# Side-chain substitutions in a nanobody against a DUF7734 domain

The chemical problem at this site on the DUF7734 domain-containing protein of Synechococcus elongatus was to cover hydrophobic side chains while satisfying the polar groups among them. Strands carrying leucine and phenylalanine lay beside loops rich in proline and exposed backbone. All structures and binding effects described here came from computation, not from experiment.

Target sequence: MTLPIHQLEQYSLRHRDWVLRVLAEDQGKAVELLVFRGFSSSLTQPTDFDPDVPVLPASATIQSVQRFRSPYNAEQPLAPPQTWADFAAALEAE

Starting nanobody sequence: QVQLQESGGGLVQAGGSLRLSCAASGRTDSLYIMGWFRQAPGKEREFVAAILTEIGLTYDADSVKGRFAISRDNAKNTVYLQMNSLKPEDTAVYYCAASDPRRLTTRASYYDYWGQGTQVTVSS

Residues are numbered sequentially along each chain, without an antibody numbering scheme. In the starting model, nanobody Y32 in CDR1 and E54 and I55 in CDR2 surrounded target F36. From CDR3, P101 rested on target F39, while R103 and Y110 met the target loop around P51. Each variant was made from the best design up to that point, called the reference, and was compared with it.

## The proline-rich loop and the hydrophobic strands

R103L replaced a CDR3 arginine that hydrogen-bonded to the backbone of target P51 and V53 and lay against P54 and V55. The variant was inferior by the score and was set aside. No reliable binding arrangement emerged. Leucine has no side-chain hydrogen-bond donor, so the loop probably lost an anchor.

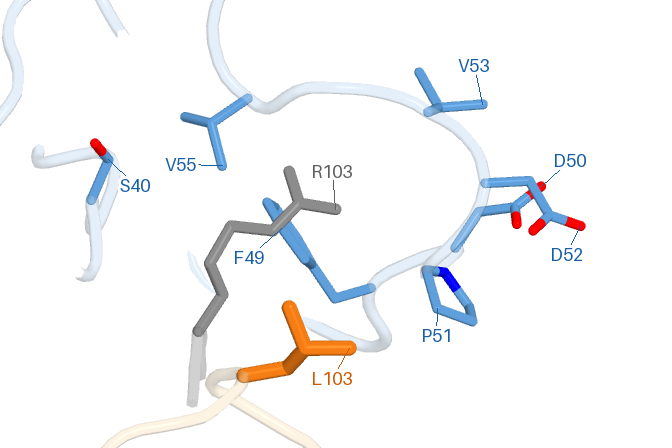
R103L near target P51, V53 and V55, with the old side chain gray, the new one orange and target residues blue. Here and below, any dashes link polar atoms that lie close in one sampled model; the text follows the consensus of the predictions, so the two can differ.

I55L exchanged one isomer for another in CDR2, where isoleucine touched target L34, F36 and Y72. The modelled interface improved greatly, and this variant became the reference. Leucine kept L34 and F36 and reached V19 in place of Y72. Nanobody Y32 also gained a hydrogen bond to the target F36 backbone, and nanobody L57 met target L34. Branching one carbon farther from the backbone apparently suited this hydrophobic patch.

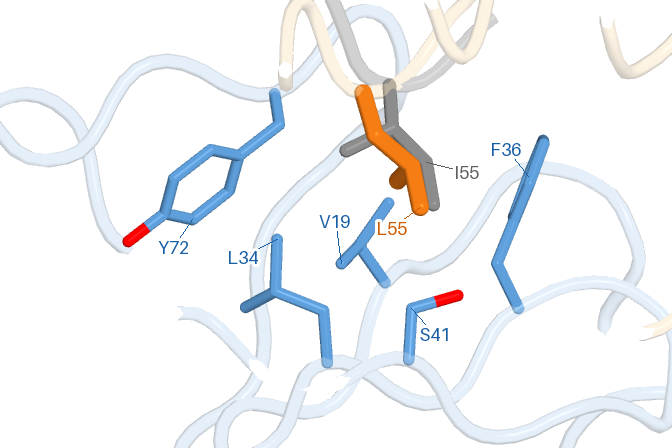
I55L among target V19, L34, F36 and Y72.

Y110Q removed a CDR3 ring that lay against target P51. The predicted effect was positive, and the substitution joined I55L in the reference. Glutamine made no persistent contact with the target, but nanobody Y32 and P101 both gained packing against target R37. The benefit therefore seemed indirect, perhaps arising from a small shift in how the nanobody sat.

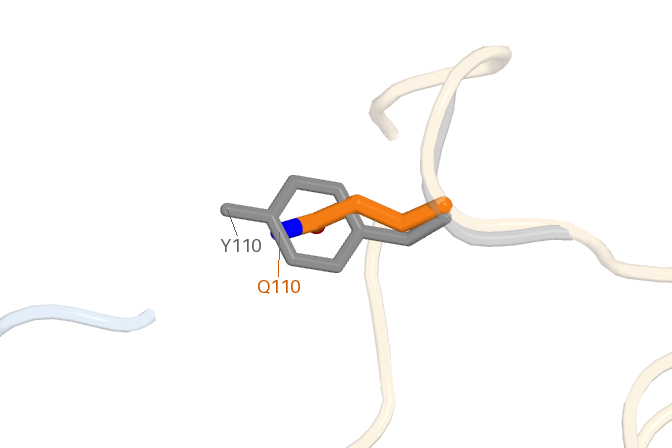
Y110Q, with the old binder laid onto the new pose and no target residue close enough to draw.

L55I restored the original residue where leucine now touched target V19, L34 and F36. The variant was expected to be a much weaker binder, so leucine stayed. Isoleucine reached only F36, and target R37 lost its packing with nanobody Y32 and P101 and a backbone hydrogen bond with nanobody D29. The preference for leucine thus held with either residue at position 110.

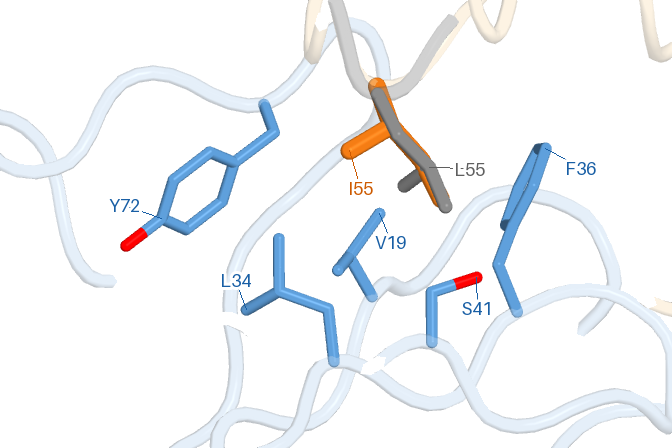
L55I beside target V19, L34 and F36.

## The surface around target F36 and F39

R102I altered a CDR3 arginine that only grazed target F39. The modelled interface deteriorated sharply, and the reference stood. Isoleucine was just as marginal to F39, yet nanobody D29 and P101 lost target R37, and Y32 lost its hydrogen bond to target F36. The direct contacts of position 102 did not explain so large an effect.

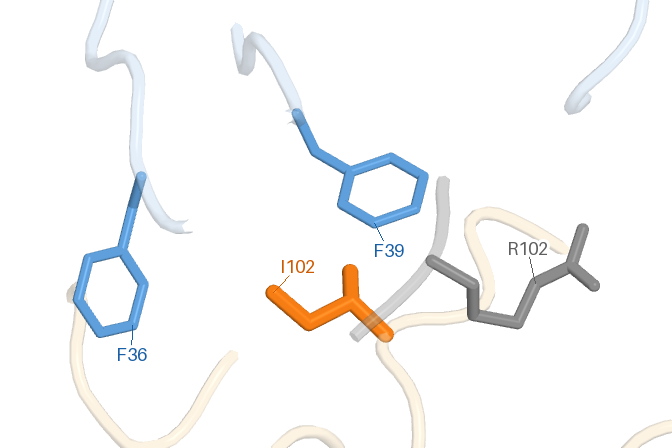
R102I near target F36 and F39.

Y32W enlarged the CDR1 ring that packed against target F36 and R37 and hydrogen-bonded to the F36 backbone. This was expected to reduce affinity considerably and was not retained. Tryptophan touched F36 and F39 but lacked the hydrogen bond. Nanobody D29 and P101 lost target R37, and a contact between nanobody L104 and target F49 disappeared. The larger ring probably could not reproduce the placement of tyrosine and its hydroxyl.

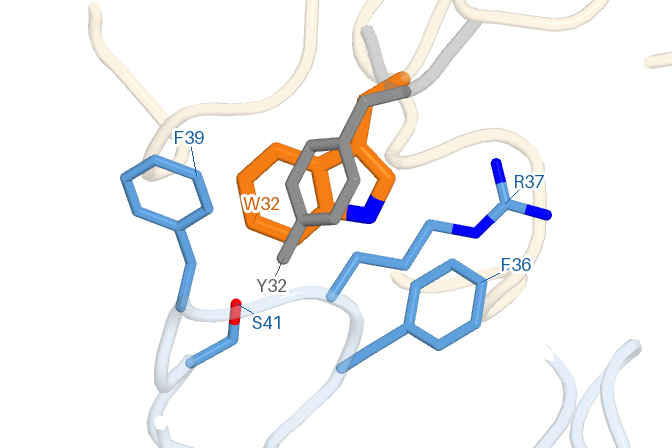
Y32W beside target F36, R37 and F39.

L55T put a small polar residue in place of the leucine covering target V19, L34 and F36. By the score it was far inferior, and leucine was kept. The nanobody could not be placed with confidence. Threonine, like isoleucine, branches next to the backbone, and it offers less nonpolar surface, so it probably covered the patch poorly.

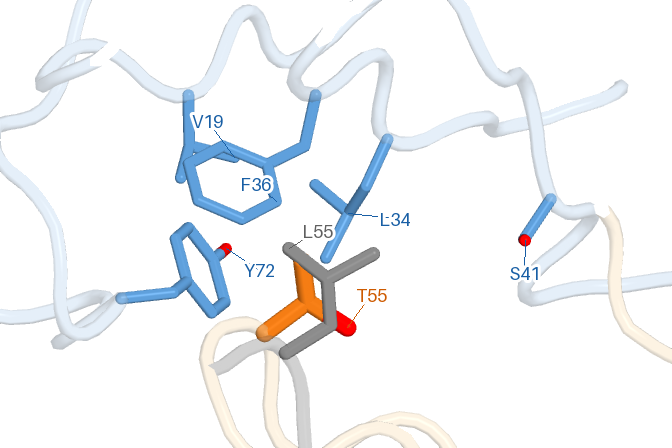
L55T near target V19, L34 and F36.

## CDR3 along target residues 37 to 55

R103W replaced the arginine that, in the current reference, hydrogen-bonded to the backbone of target D50, P51 and V53 and packed against P51. The predicted effect was strongly negative, leaving the reference unchanged. Tryptophan lay against target F49 and V55 without those bonds. Nanobody Y32 exchanged its hydrogen bond to target F36 for one to S41, and both Y32 and P101 lost target R37. Hydrophobic contact apparently could not replace a guanidinium group able to serve several carbonyls at once.

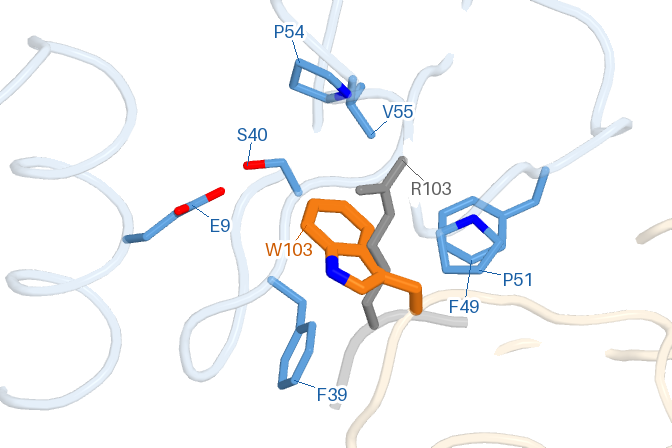
R103W near target F49, P51 and V55.

R102N placed a short amide where arginine skimmed target F39. The variant was expected to bind much more weakly and was dropped. Asparagine also hardly met F39, while nanobody Y32 lost its bond to target F36 and its packing on R37, and nanobody R103 lost its bond to target P51. Polarity alone seemed insufficient here.

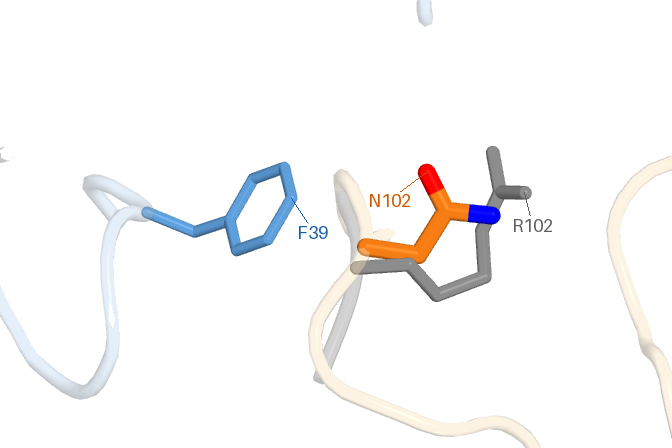
R102N beside target F39.

P101N removed the CDR3 proline that rested against target R37 and F39. The modelled interface deteriorated markedly, so proline remained. The prediction did not settle on a dependable complex. Proline provides a compact nonpolar surface and restricts the backbone, and asparagine may have forfeited both advantages.

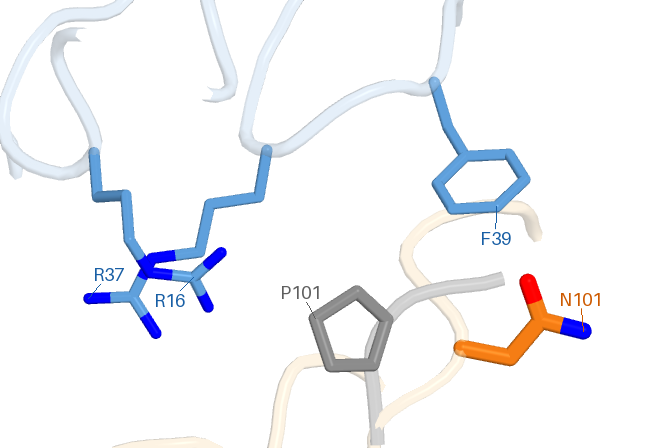
P101N near target R16, R37 and F39, with the variant laid onto the earlier design's pose.

L104Y introduced an aromatic ring where a CDR3 leucine touched target F49. The predicted effect was negative, and the reference was kept. Tyrosine found no stable partner on the target. Nanobody Y32 lost its bond to target F36 and its packing on R37, and nanobody R103 no longer bonded to target D50. The smaller, wholly nonpolar leucine probably fitted against F49 more readily.

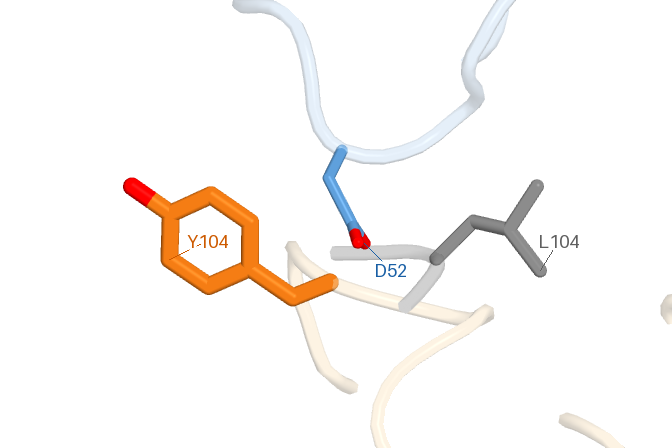
L104Y near target D52, with the old binder laid onto the new pose.

R107K preserved the charge of a CDR3 arginine that lay at the fringe of target P51. The variant was about equal by the score and was not carried forward. Lysine made no lasting target contact, consistent with a peripheral position where either basic residue would serve.

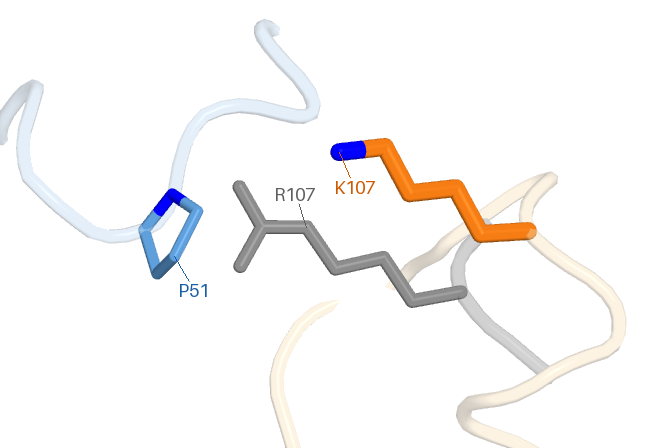
R107K near target P51.

P101W put a bulky ring in place of the proline against target R37 and F39. It was expected to reduce affinity greatly and was discarded. Tryptophan touched target P51 instead. Nanobody E54 gained a hydrogen bond to target S70 and R102 packed against target F39, but the bonds from nanobody D29, Y32 and R103 to target R37, F36 and D50, respectively, were lost. Together with P101N, this suggested a need for proline's compact shape or rigidity.

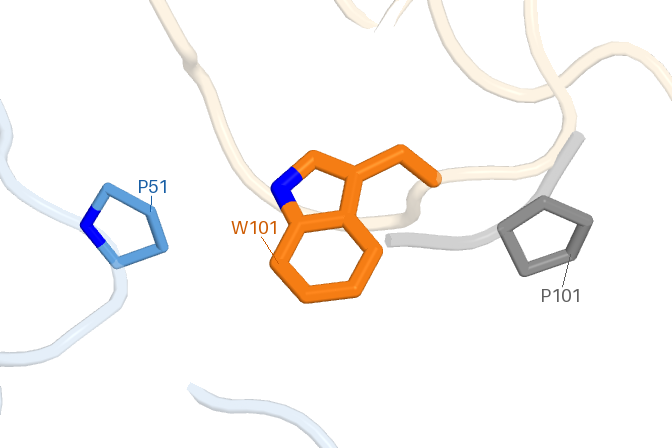
P101W near target P51, with the old binder laid onto the new pose.

R102G deleted the side chain that brushed target F39. The variant was far inferior by the score, and arginine stayed. Glycine remained marginal to F39. Nanobody Y59, R103 and Q110 gained packing on target P46, V55 and F49, respectively, but D29 and P101 lost target R37, and Y32 lost its bond to target F36. With hydrophobic, polar and minimal replacements all unfavorable, arginine may have supported the shape of CDR3 or contributed through its charge, although the contacts established neither.

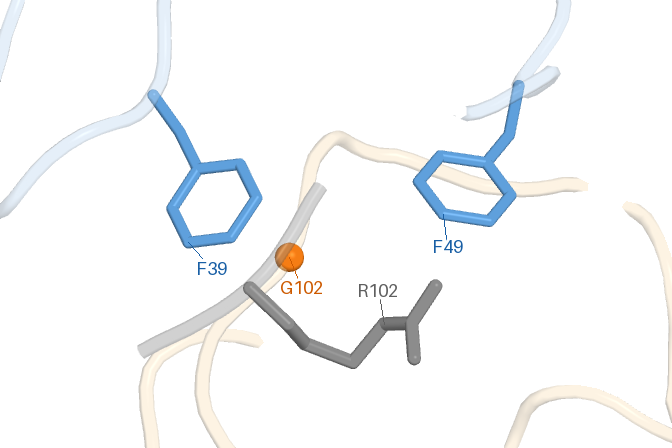
R102G near target F39 and F49.

## CDR1 and CDR3 at the target loops

Y32T shortened the residue that bonded to the target F36 backbone and packed against F36 and R37. The predicted effect was large and negative, so tyrosine was retained. Threonine kept only the F36 packing, and nanobody R103 lost packing on target P51 while gaining it on F39. A hydroxyl on so short a side chain probably could not reach the same backbone partner.

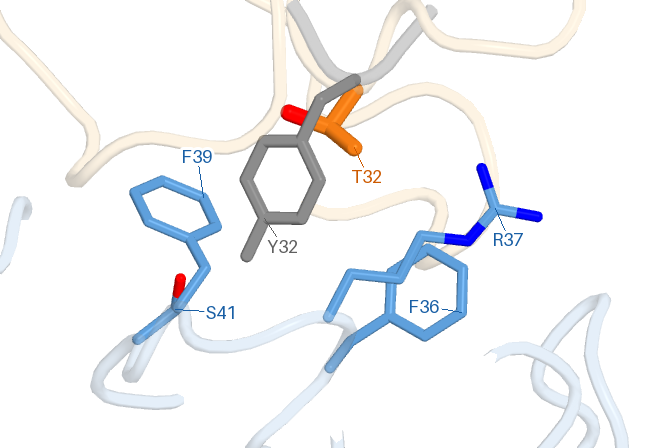
Y32T beside target F36, R37 and F39.

Y32D placed a carboxylate where the same tyrosine met target F36 and R37. The variant was expected to be a far weaker binder and was set aside. Its position on the target was uncertain. Despite the nearby positive charge of R37, aspartate probably suited the site poorly, since it lacks a ring and cannot ordinarily donate a hydrogen bond.

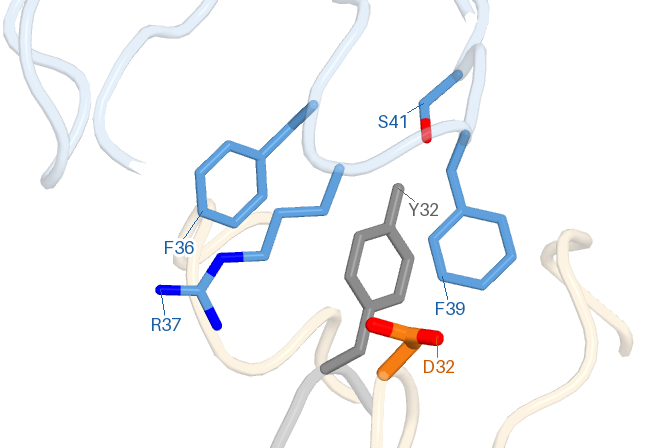
Y32D near target F36 and R37.

R103Y substituted a phenol for the arginine bonded to the backbone of target D50, P51 and V53. The modelled interface deteriorated substantially, and the reference held. Tyrosine hydrogen-bonded to target E9 and packed against F39, S40 and V55. Nanobody Y32 lost its bond to target F36, and both Y32 and P101 lost target R37. As with tryptophan, new contacts apparently did not compensate for releasing the loop backbone.

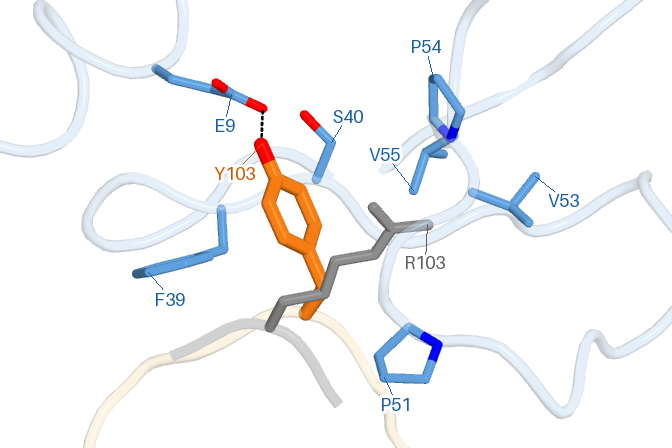
R103Y among target E9, F39, S40 and V55.

L104D introduced a negative charge where leucine contacted target F49. This was expected to lower affinity sharply and was not adopted. Aspartate lay close to target D48. Nanobody Y32 bonded to target S41 instead of F36, and Y32 and P101 both lost target R37. Repulsion from D48 probably added to the loss of F49 packing also seen with tyrosine.

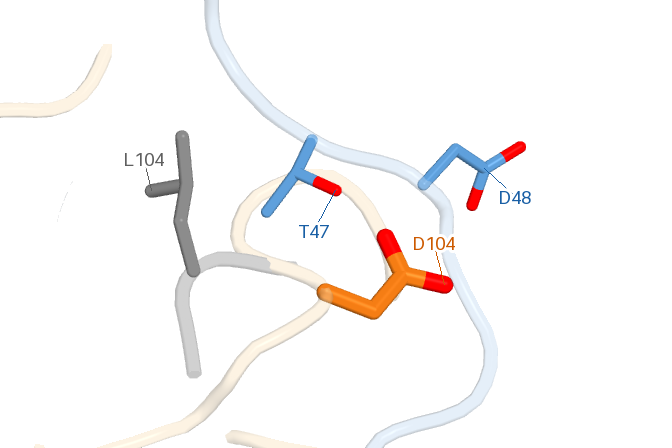
L104D near target T47 and D48, with the old binder laid onto the new pose.

Y32L put an aliphatic side chain in place of the tyrosine that packed against target F36 and R37 and bonded to the F36 backbone. The variant was much inferior by the score, and tyrosine remained. Leucine kept both packing contacts but could not form the hydrogen bond. Nanobody P101 also lost target R37, and R103 lost packing on target P51. No replacement at position 32 had reproduced the bond to F36, suggesting that it mattered alongside the ring.

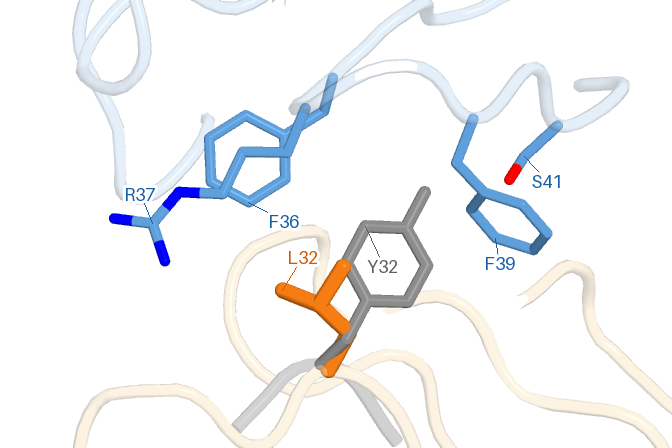
Y32L beside target F36 and R37.

## Requirements of the site

The best design carried I55L+Y110Q and was expected to be a much stronger binder than the starting nanobody. Its interface was predicted with moderate confidence.

Final nanobody sequence: QVQLQESGGGLVQAGGSLRLSCAASGRTDSLYIMGWFRQAPGKEREFVAAILTELGLTYDADSVKGRFAISRDNAKNTVYLQMNSLKPEDTAVYYCAASDPRRLTTRASQYDYWGQGTQVTVSS

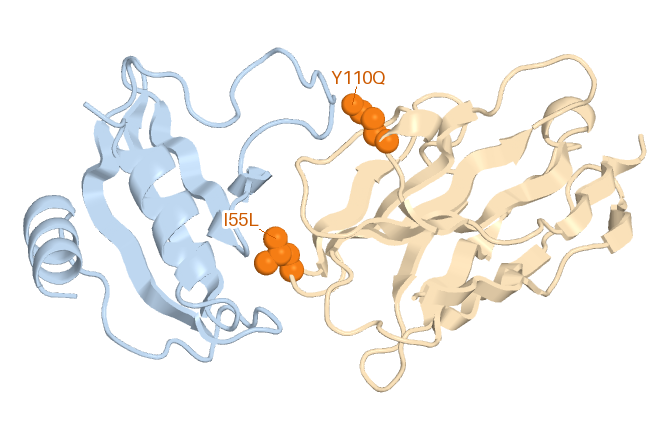
The final complex, with the target pale blue, the nanobody pale orange and the side chains that differ from the start shown as orange spheres.

The predictions favored a nanobody that combined closely fitted hydrophobic side chains with hydrogen bonds to the target backbone. Leucine was preferred at position 55, against target V19, L34 and F36, and at position 104, against target F49. Tyrosine at 32 supplied both packing and a bond to target F36, proline at 101 fitted against target R37 and F39, and arginine at 103 held the backbone of target D50, P51 and V53. Nanobody D29, E54, L57 and T106 also contributed contacts but were not varied.

Arginine was also favored at 102 despite its slight contact, glutamine was preferred to tyrosine at 110, and either arginine or lysine served at 107. The predictions argued against isoleucine or threonine at 55, larger rings at 32, 101 and 104, and a negative charge near target D48. Above all, they disfavored trading the backbone hydrogen bonds of nanobody Y32 and R103 for hydrophobic contact.